Scientist: The target is large ribosomal subunit protein uL18: MNKKLLRARRALKLRKKLYLLGSVRLVVYRSLRHMYAQIVSEDNCNVLVAASTTEKLIASKLRVTGNKEAAAVVGQVIAERAFKKGIVHVSFDRSGFKYHGRVQILAEYARQFGLKF

The starting nanobody, numbered sequentially along its chain, is: QVQLQESGGGLVQPGGSLRLSCAASGFTDDNYYLNWVRQAPEKGLEWVSAIRVDDGRTYYKDSVKGRFTVSRDNAKNTLYLQMNSLKPEDAAQYYCAKGKFAYPYGLDYRGQGTQVTVSS

Folding the sequences together gives this model.
């Protein structure tokens, strides 16, 4: 039972459902060292906004790029960038990760800073 | 120099109201948020609310949205937190804080705090 394979199956299942709804998606991904967020178009062809701890502006203000603090900052930043592009309503795509820990914190801050999902 | 001083804490019954104030001075550049954060005994810091200084937009933790209102009086350089419908879980030491982000760790400056106690 490969952990990456199980996560990929969960992500595929959710994405199939979201694709049928035809919604703009907030996609999150976490690794051991970094946190990533993208807002992608309905057809998955365009990244409309992005934010991650690999950006110097974000990384320079963090002690660690892979913790809950980093997730909170990425959630705040993706929501602010979405606001500048006029994007408010999205569907949340947790990429097969469970809704807890860093993924939950990112979503909470994105919601608290103006994204609706 | 940046200085932050909180006041307005006290003892209140559940369902009651308090208004916290934060006298702020010494702000010169590149600080985009004034925040309220809180810490209950033996707990970590929790972000509560923020106001973006350049445009006045306000943000709230979901658990306080609709009950708390953050505002700023630019002429007096004072940040306020109006707290209504207080619950026992709101009891904490409340701090105002300045930072580029609204997360409670990594804020640039923080005051000494003011205590809010909610008991029947």
């Amino acid at each position: 039972m490969n952990k990456k394979l199980l996560r990929a199956r969960r992500a595929l299942k959710l994405r199939k459902k979201l694709y049928l709804l035809g919604s703009v998606r907030l996609v999150v991904y976490r690794s051991l060292r970094h946190m990533y967020a993208q807002i992608v178009s309905e057809d998955n062809c365009n990244v409309l906004v992005a934010a991650s701890t690999t950006e110097k502006l974000i990384a320079s203000k963090l002690r660690v790029t892979g913790n809950k603090e980093a997730a909170a900052v990425v959630g705040q930043v993706i929501a602010e960038r979405a606001f500048k592009k006029g994007i408010v309503h999205v569907s949340f795509d947790r990429s097969g990760f469970k809704y807890h820990g860093r993924v939950q914190i990112l979503a909470e801050y994105a919601r608290q800073f103006g994204l609706k999902f | 120099q940046v200085q932050l001083q909180e006041s307005g804490g006290g003892l209140v019954q559940p369902g009651g109201s308090l208004r916290l104030s934060c006298a702020a001075s010494g702000f010169t550049d590149d600080n985009y948020y004034l925040n309220w954060v809180r810490q209950a005994p033996e707990k970590g810091l929790e972000w509560v609310s923020a106001i973006r200084v350049d445009d006045g937009r306000t943000y709230y933790k979901d658990s306080v949205k609709g009950r708390f209102t953050v505002s700023r009086d630019n002429a007096k350089n004072t940040l306020y937190l109006q707290m209504n419908s207080l619950k026992p879980e709101d009891a904490a030491q409340y701090y105002c804080a300045k930072g580029k982000f609204a997360y409670p760790y990594g804020l640039d400056y923080r005051g000494q705090g003011t205590q809010v106690t909610v008991s029947s």

Colleague: Every structure and outcome here reflects a computational prediction of the interface rather than a laboratory measurement.

Scientist: What happens with F101I and Y103R, both in the binder's CDR3?

Colleague: That mutant underperforms badly in silico. Phe101 lies against target Lys61, Val73, Gln76 and Val77, and Tyr103 against target Glu69, Ala72 and Tyr109. With both rings gone, the binder cannot be placed reliably. These partly nonpolar patches may be poorly served by a smaller side chain and a charged one.

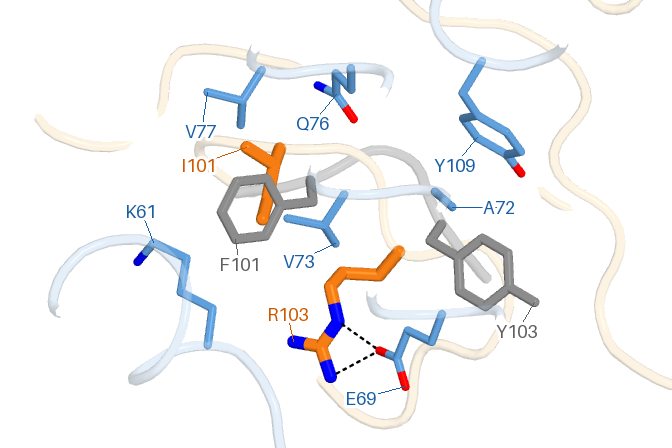
F101I and Y103R, with old side chains gray, new ones orange and target residues, including Val73 and Tyr109, blue. Throughout, dashed lines are the polar contacts of just the one model drawn; a bond that most other predictions lack is treated as absent in the text.

Scientist: And F101Y with G106L, in the same loop?

Colleague: This pair is predicted to stabilize the complex, and the mutant becomes the parent sequence. Tyr101 keeps a ring against target Lys61, Val73 and Val77, while Leu106 rests on target Glu69, which glycine only grazes. Binder Lys100 also gains a backbone hydrogen bond to target Gln76. Fuller packing may help, though neither substitution can be credited alone.

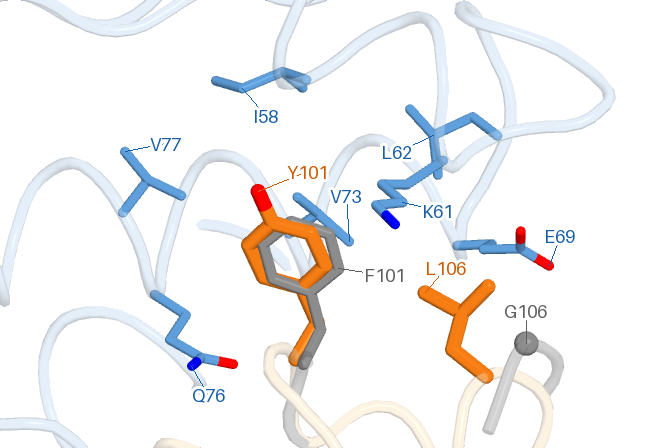
F101Y and G106L beside target Lys61, Glu69, Val73 and Val77.

Scientist: How do Y103V and Y105G fare, replacing two CDR3 tyrosines?

Colleague: They outperform the parent sequence in silico, and both are carried forward. Val103 still meets target Glu69, Ala72 and Tyr109, and Tyr105 has no lasting contact to lose. Binder Ala102 gains a backbone hydrogen bond to target Tyr109, although Leu106 eases off target Glu69. Perhaps less bulk lets the loop's backbone settle against the helices.

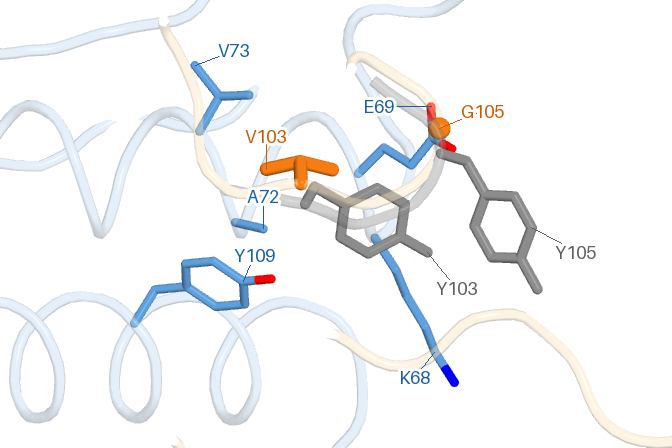
Y103V and Y105G near target Glu69, Ala72 and Tyr109.

Scientist: What about Y33T in CDR1, with L106K?

Colleague: They are predicted to destabilize the complex severely. In the parent sequence, Tyr33 hydrogen-bonds to target Glu80 and leans on target Phe113, while Leu106 only skims the surface. Threonine may be too short to do the same work, but the mutant has no dependable binding geometry in which to check that.

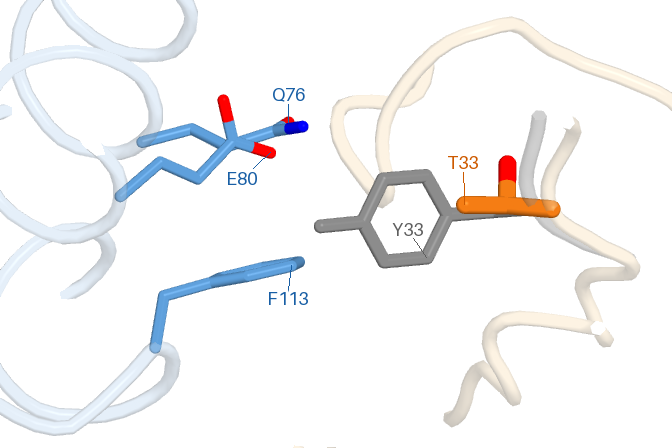
Y33T laid onto the earlier design's pose, with target Gln76, Glu80 and Phe113.

Scientist: Suppose CDR2 takes R57Y and CDR3 takes K100Y?

Colleague: The mutant underperforms in silico. Tyr57 sits on target Phe83 as the arginine does, and Tyr100 keeps the backbone bond to target Gln76 while adding contact with target Lys61. Two positive charges disappear, but the contacts themselves do not explain the decline.

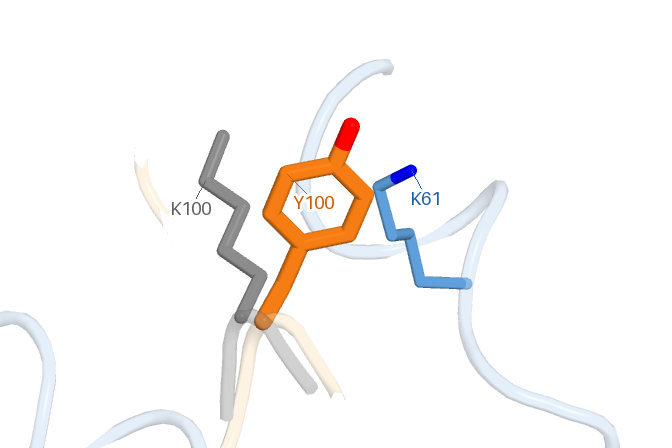
K100Y beside target Lys61.

Scientist: And if K100Y comes with Y32F in CDR1 instead?

Colleague: Predicted stability is about unchanged, so the parent sequence stays. Neither ring at binder position 32 steadily touches the target, and position 100 bonds to target Gln76 through its backbone, which either residue can supply. Since Tyr100 is tolerated here, R57Y looks the likelier cause of the previous decline.

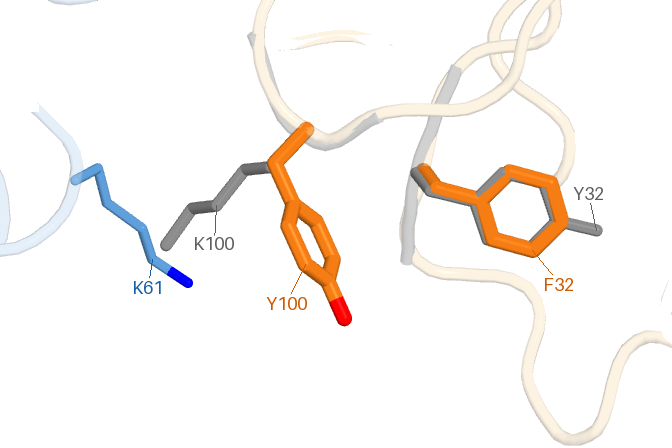
K100Y and Y32F, shown with target Lys61.

Scientist: What do Y33F and Y101G do?

Colleague: Together they are predicted to destabilize the complex. Phe33 still touches target Phe113 but lacks the hydroxyl that bonds to target Glu80. Gly101 gives up the ring covering target Lys61, Val73, Gln76 and Val77, and binder Lys100 loses its backbone bond. Lost hydrogen bonding and lost packing could both contribute.

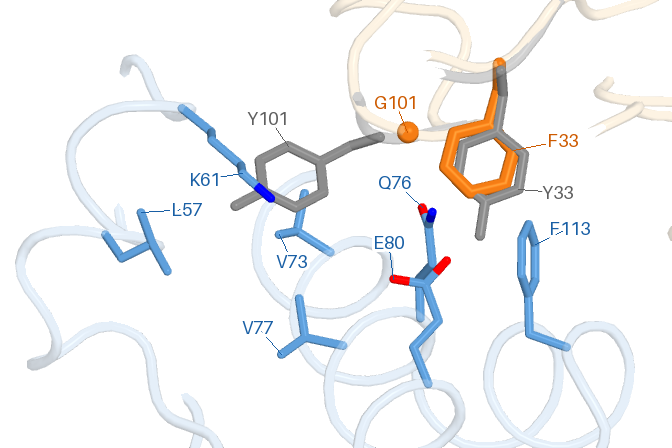
Y101G and Y33F with target Lys61, Val73, Val77, Glu80 and Phe113.

Scientist: How about A102V and L106R in CDR3?

Colleague: In silico, this mutant underperforms. Val102 touches more of the target than alanine does, yet loses the backbone bond to target Tyr109, and binder Val103 slips off that same ring. Arg106 bonds to the backbone of target Lys61 but comes near the positive target Arg63. Crowding and charge repulsion are both plausible costs.

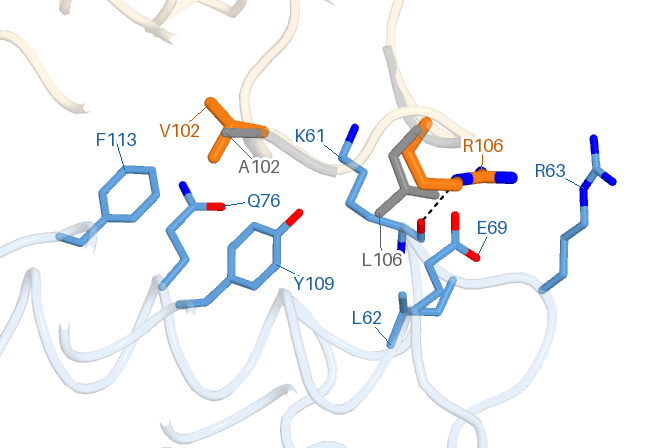
A102V and L106R among target Lys61, Arg63, Gln76 and Tyr109.

Scientist: Where does Y101H with L106D land?

Colleague: It underperforms by a wide margin in silico. His101 retains target Val73 and Gln76 but loses target Lys61 and Val77, suggesting that a smaller, more polar ring covers this patch poorly. Asp106 picks up target Lys61, and binder Gly105 gains a backbone bond to target Glu69, but binder Ala102 loses its bond to target Tyr109.

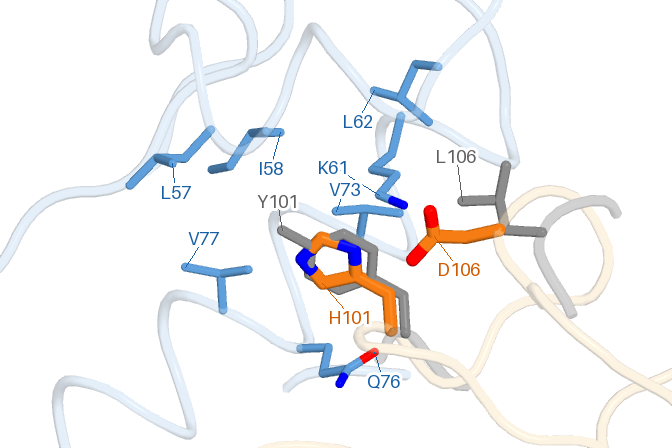
Y101H and L106D near target Lys61, Val73, Gln76 and Val77.

Scientist: What comes of Y59W in CDR2, together with A102T?

Colleague: The prediction is that they destabilize the complex. Trp59 stays on target Phe113, while Thr102 adds a hydrogen bond to target Gln76 and loses the backbone bond to target Tyr109. Binder Asp62 and Lys100 lose backbone bonds too, and framework Trp47 leaves target Phe113. The larger side chains may be nudging the surfaces out of register.

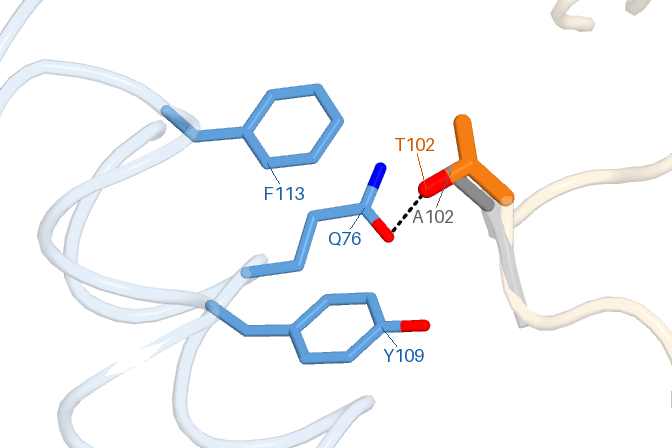
A102T with target Gln76, Tyr109 and Phe113.

Scientist: And Y101N paired with L106E?

Colleague: That pair is predicted to destabilize the complex greatly. The short, polar Asn101 only brushes the patch that tyrosine covers, and binder Val103 loses target Tyr109. Glu106 forms a salt bridge with target Arg63 but also approaches the negative target Glu69. With both charges nearby, position 106 may be awkward for a side chain of either sign.

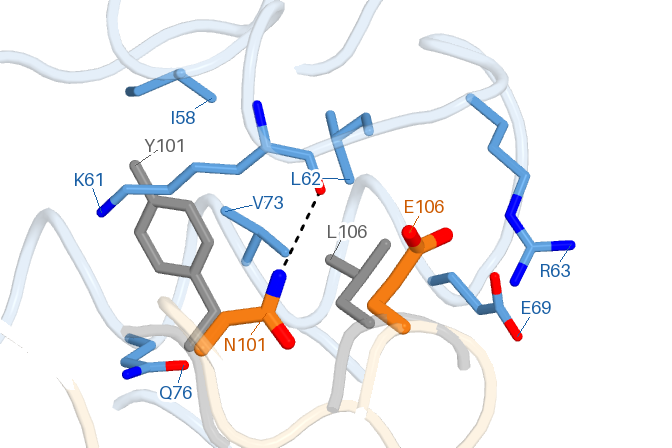
Y101N and L106E beside target Lys61, Arg63, Glu69 and Val73.

Scientist: What about R57N in CDR2 and P104L in CDR3?

Colleague: They underperform the parent sequence in silico. Asn57 hardly reaches target Phe83, where the long arginine rests, and Leu104 loses proline's faint contact with target Tyr109. Backbone bonds from binder Asp62, Lys100 and Ala102 vanish, although binder Tyr33 gains a bond to target Gln76. Shorter reach or a less rigid CDR3 could be responsible.

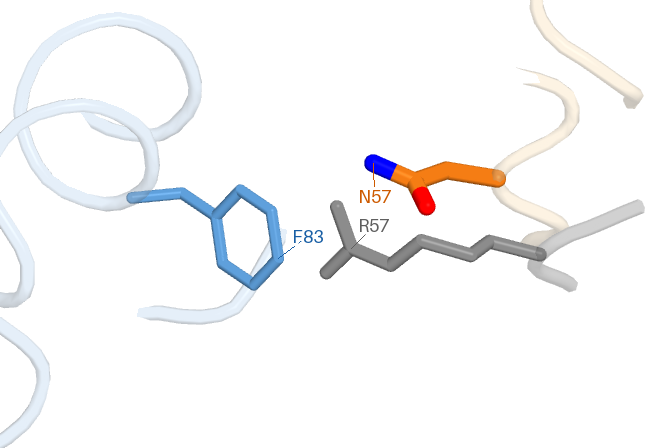
R57N next to target Phe83.

Scientist: How does the mutant with V103G and G105F do?

Colleague: It underperforms sharply in silico, and its position on the target becomes uncertain. Glycine removes the side chain that meets target Glu69, Ala72 and Tyr109, while phenylalanine puts a ring back at binder position 105. An unfilled patch and renewed bulk are both possible explanations.

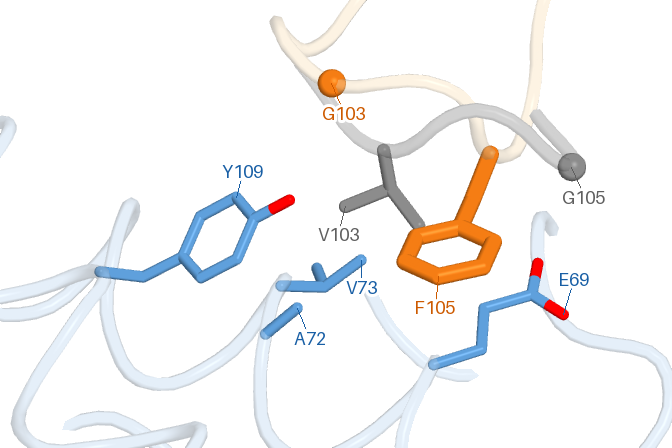
V103G and G105F with target Glu69, Ala72, Val73 and Tyr109.

Scientist: Suppose the substitutions are Y33Q and Y59F?

Colleague: The mutant roughly matches the parent sequence in silico and is not kept. Gln33 bonds to target Gln76 in place of target Glu80, and Phe59 holds on to target Phe113, so the hydroxyl at 59 seems dispensable. Binder Val103 loses target Ala72 and Tyr109 with no evident net cost.

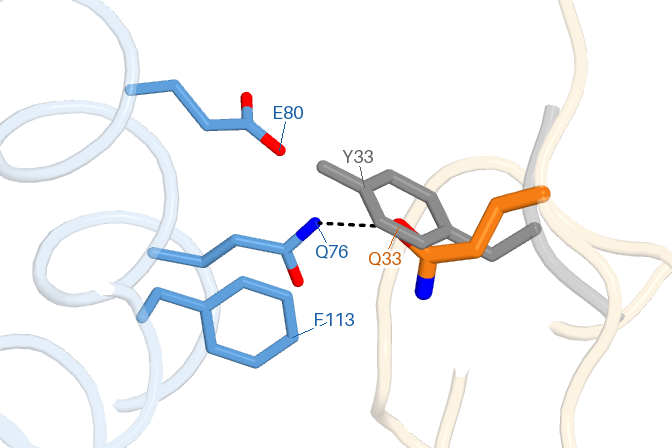
Y33Q near target Gln76, Glu80 and Phe113.

Scientist: What follows from Y59R and V103N?

Colleague: They are predicted to destabilize the complex heavily. Arg59 still lies on target Phe113, but Asn103 keeps only target Glu69, and binder Ala102 loses its bond to target Tyr109. A polar amide probably suits the surface of target Ala72 and Tyr109 less than valine does, though the new charge at 59 may share the blame.

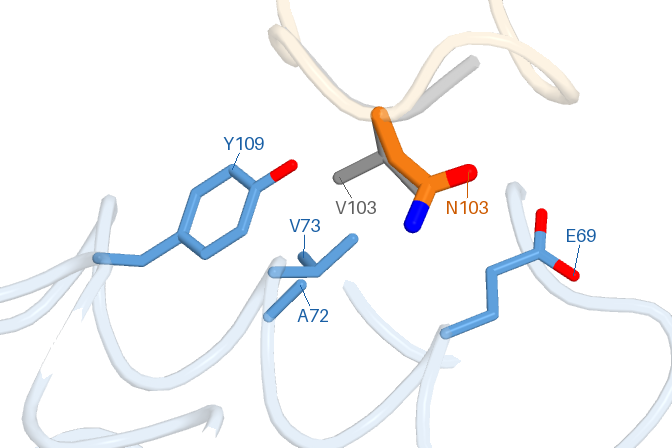
V103N beside target Glu69, Ala72 and Tyr109.

Scientist: And N31D in CDR1 with R52K in CDR2?

Colleague: They make little difference in silico, and the parent sequence stands. Neither position holds a steady target contact before or after. Binder Arg52 forms a salt bridge with target Glu80 in the starting design, but that is already absent from the parent sequence.

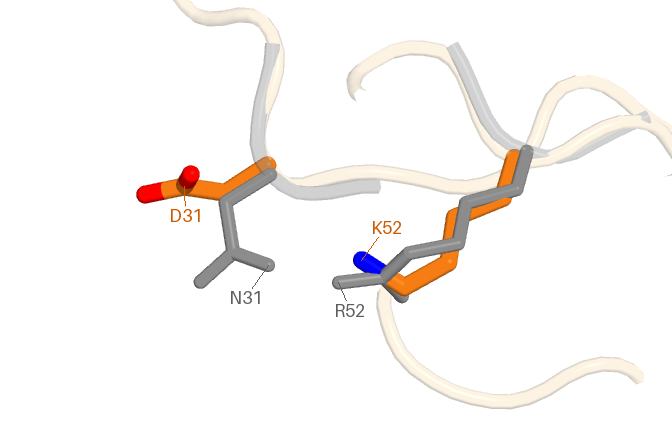
R52K and N31D, with no target residue close enough to draw.

Scientist: What about Y59A, with D108E in CDR3?

Colleague: This mutant outperforms in silico and becomes the new parent sequence. Ala59 still touches target Phe113, and binder Arg57 gains a hydrogen bond to that residue's backbone. Binder Tyr33 adds packing against target Glu80, while Val103 leaves target Ala72. Removing the ring may make room for Arg57. Glu108, like the aspartate, has no steady contact, but an indirect contribution cannot be excluded.

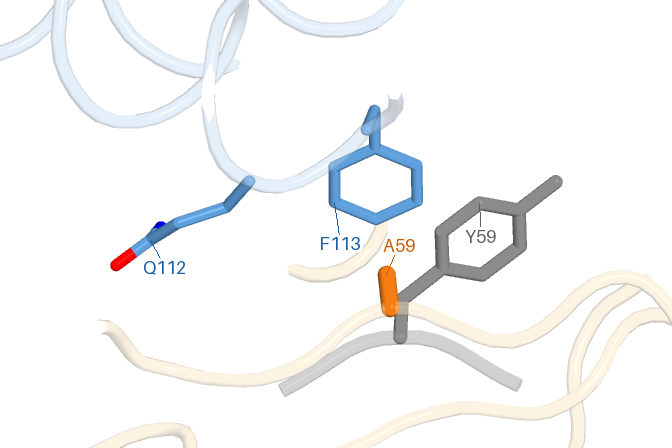
Y59A beside target Gln112 and Phe113.

Scientist: How does R57N fare alongside Y101R?

Colleague: The two are predicted to destabilize the complex drastically, leaving no trustworthy arrangement of the chains. Asparagine probably cannot reach target Phe83 and Phe113 as Arg57 does. Arg101 would bring a positive charge beside target Lys61 and onto target Val73 and Val77, a likely mismatch.

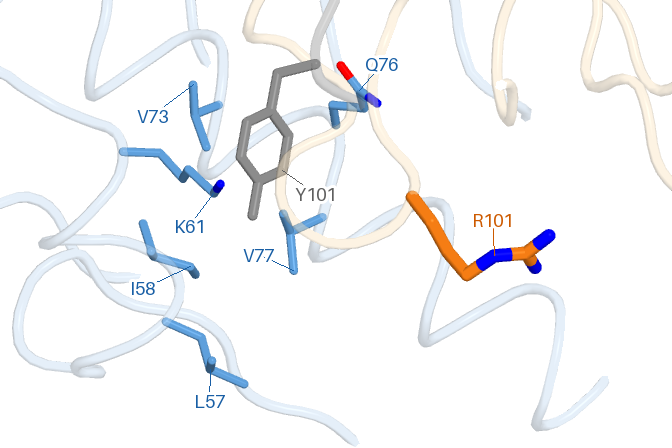
Y101R laid onto the earlier design's pose, with target Lys61, Val73 and Val77.

Scientist: And Y33H with G105N?

Colleague: Predicted stability stays about level, so neither is adopted. His33 preserves the hydrogen bond to target Glu80 without tyrosine's packing, and Asn105 adds a bond to target Glu69. Framework Asp62 loses a salt bridge with target Arg111. The gains and losses may simply cancel.

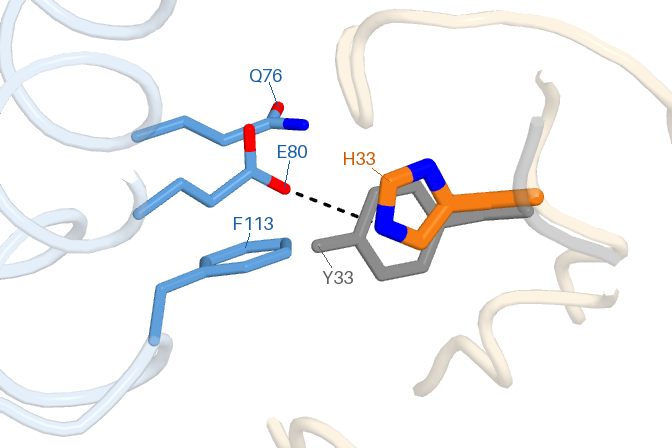
Y33H with target Gln76, Glu80 and Phe113.

Scientist: Which design is best overall?

Colleague: The one carrying Y59A, F101Y, Y103V, Y105G, G106L and D108E. It far outperforms the starting nanobody in silico, with a confidently predicted interface: QVQLQESGGGLVQPGGSLRLSCAASGFTDDNYYLNWVRQAPEKGLEWVSAIRVDDGRTAYKDSVKGRFTVSRDNAKNTLYLQMNSLKPEDAAQYYCAKGKYAVPGLLEYRGQGTQVTVSS

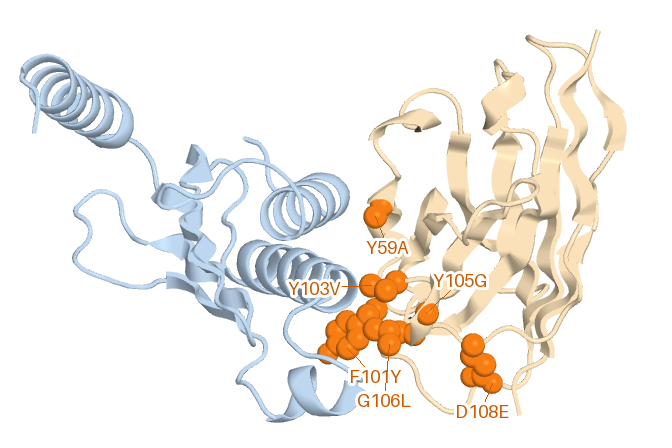
The whole final complex, with the target pale blue, the binder pale orange and side chains that differ from the start as orange spheres.

Scientist: So what does this target want from a binder?

Colleague: The predictions favor a CDR3 fitted closely to its helices, though paired substitutions make each preference an inference. That means an aromatic ring such as tyrosine at 101 over target Lys61, Val73 and Val77, a small alanine at 102 whose backbone bonds to target Gln76 and Tyr109, and a compact nonpolar valine at 103. Position 100 contributes mainly through its backbone.

Outside CDR3, they favor a side chain at 33 that can hydrogen-bond to target Glu80 or Gln76, arginine at 57 along target Phe83, and a small residue at 59 beside target Phe113. Framework Trp47 and Asp62, never varied, complete the interface around target Arg111, Gln112 and Phe113.

They disfavor mutants that lose the large ring at 101, enlarge 102, put glycine or a strongly polar residue at 103, replace Arg57, or place a charge at 106 near target Arg63 and Glu69.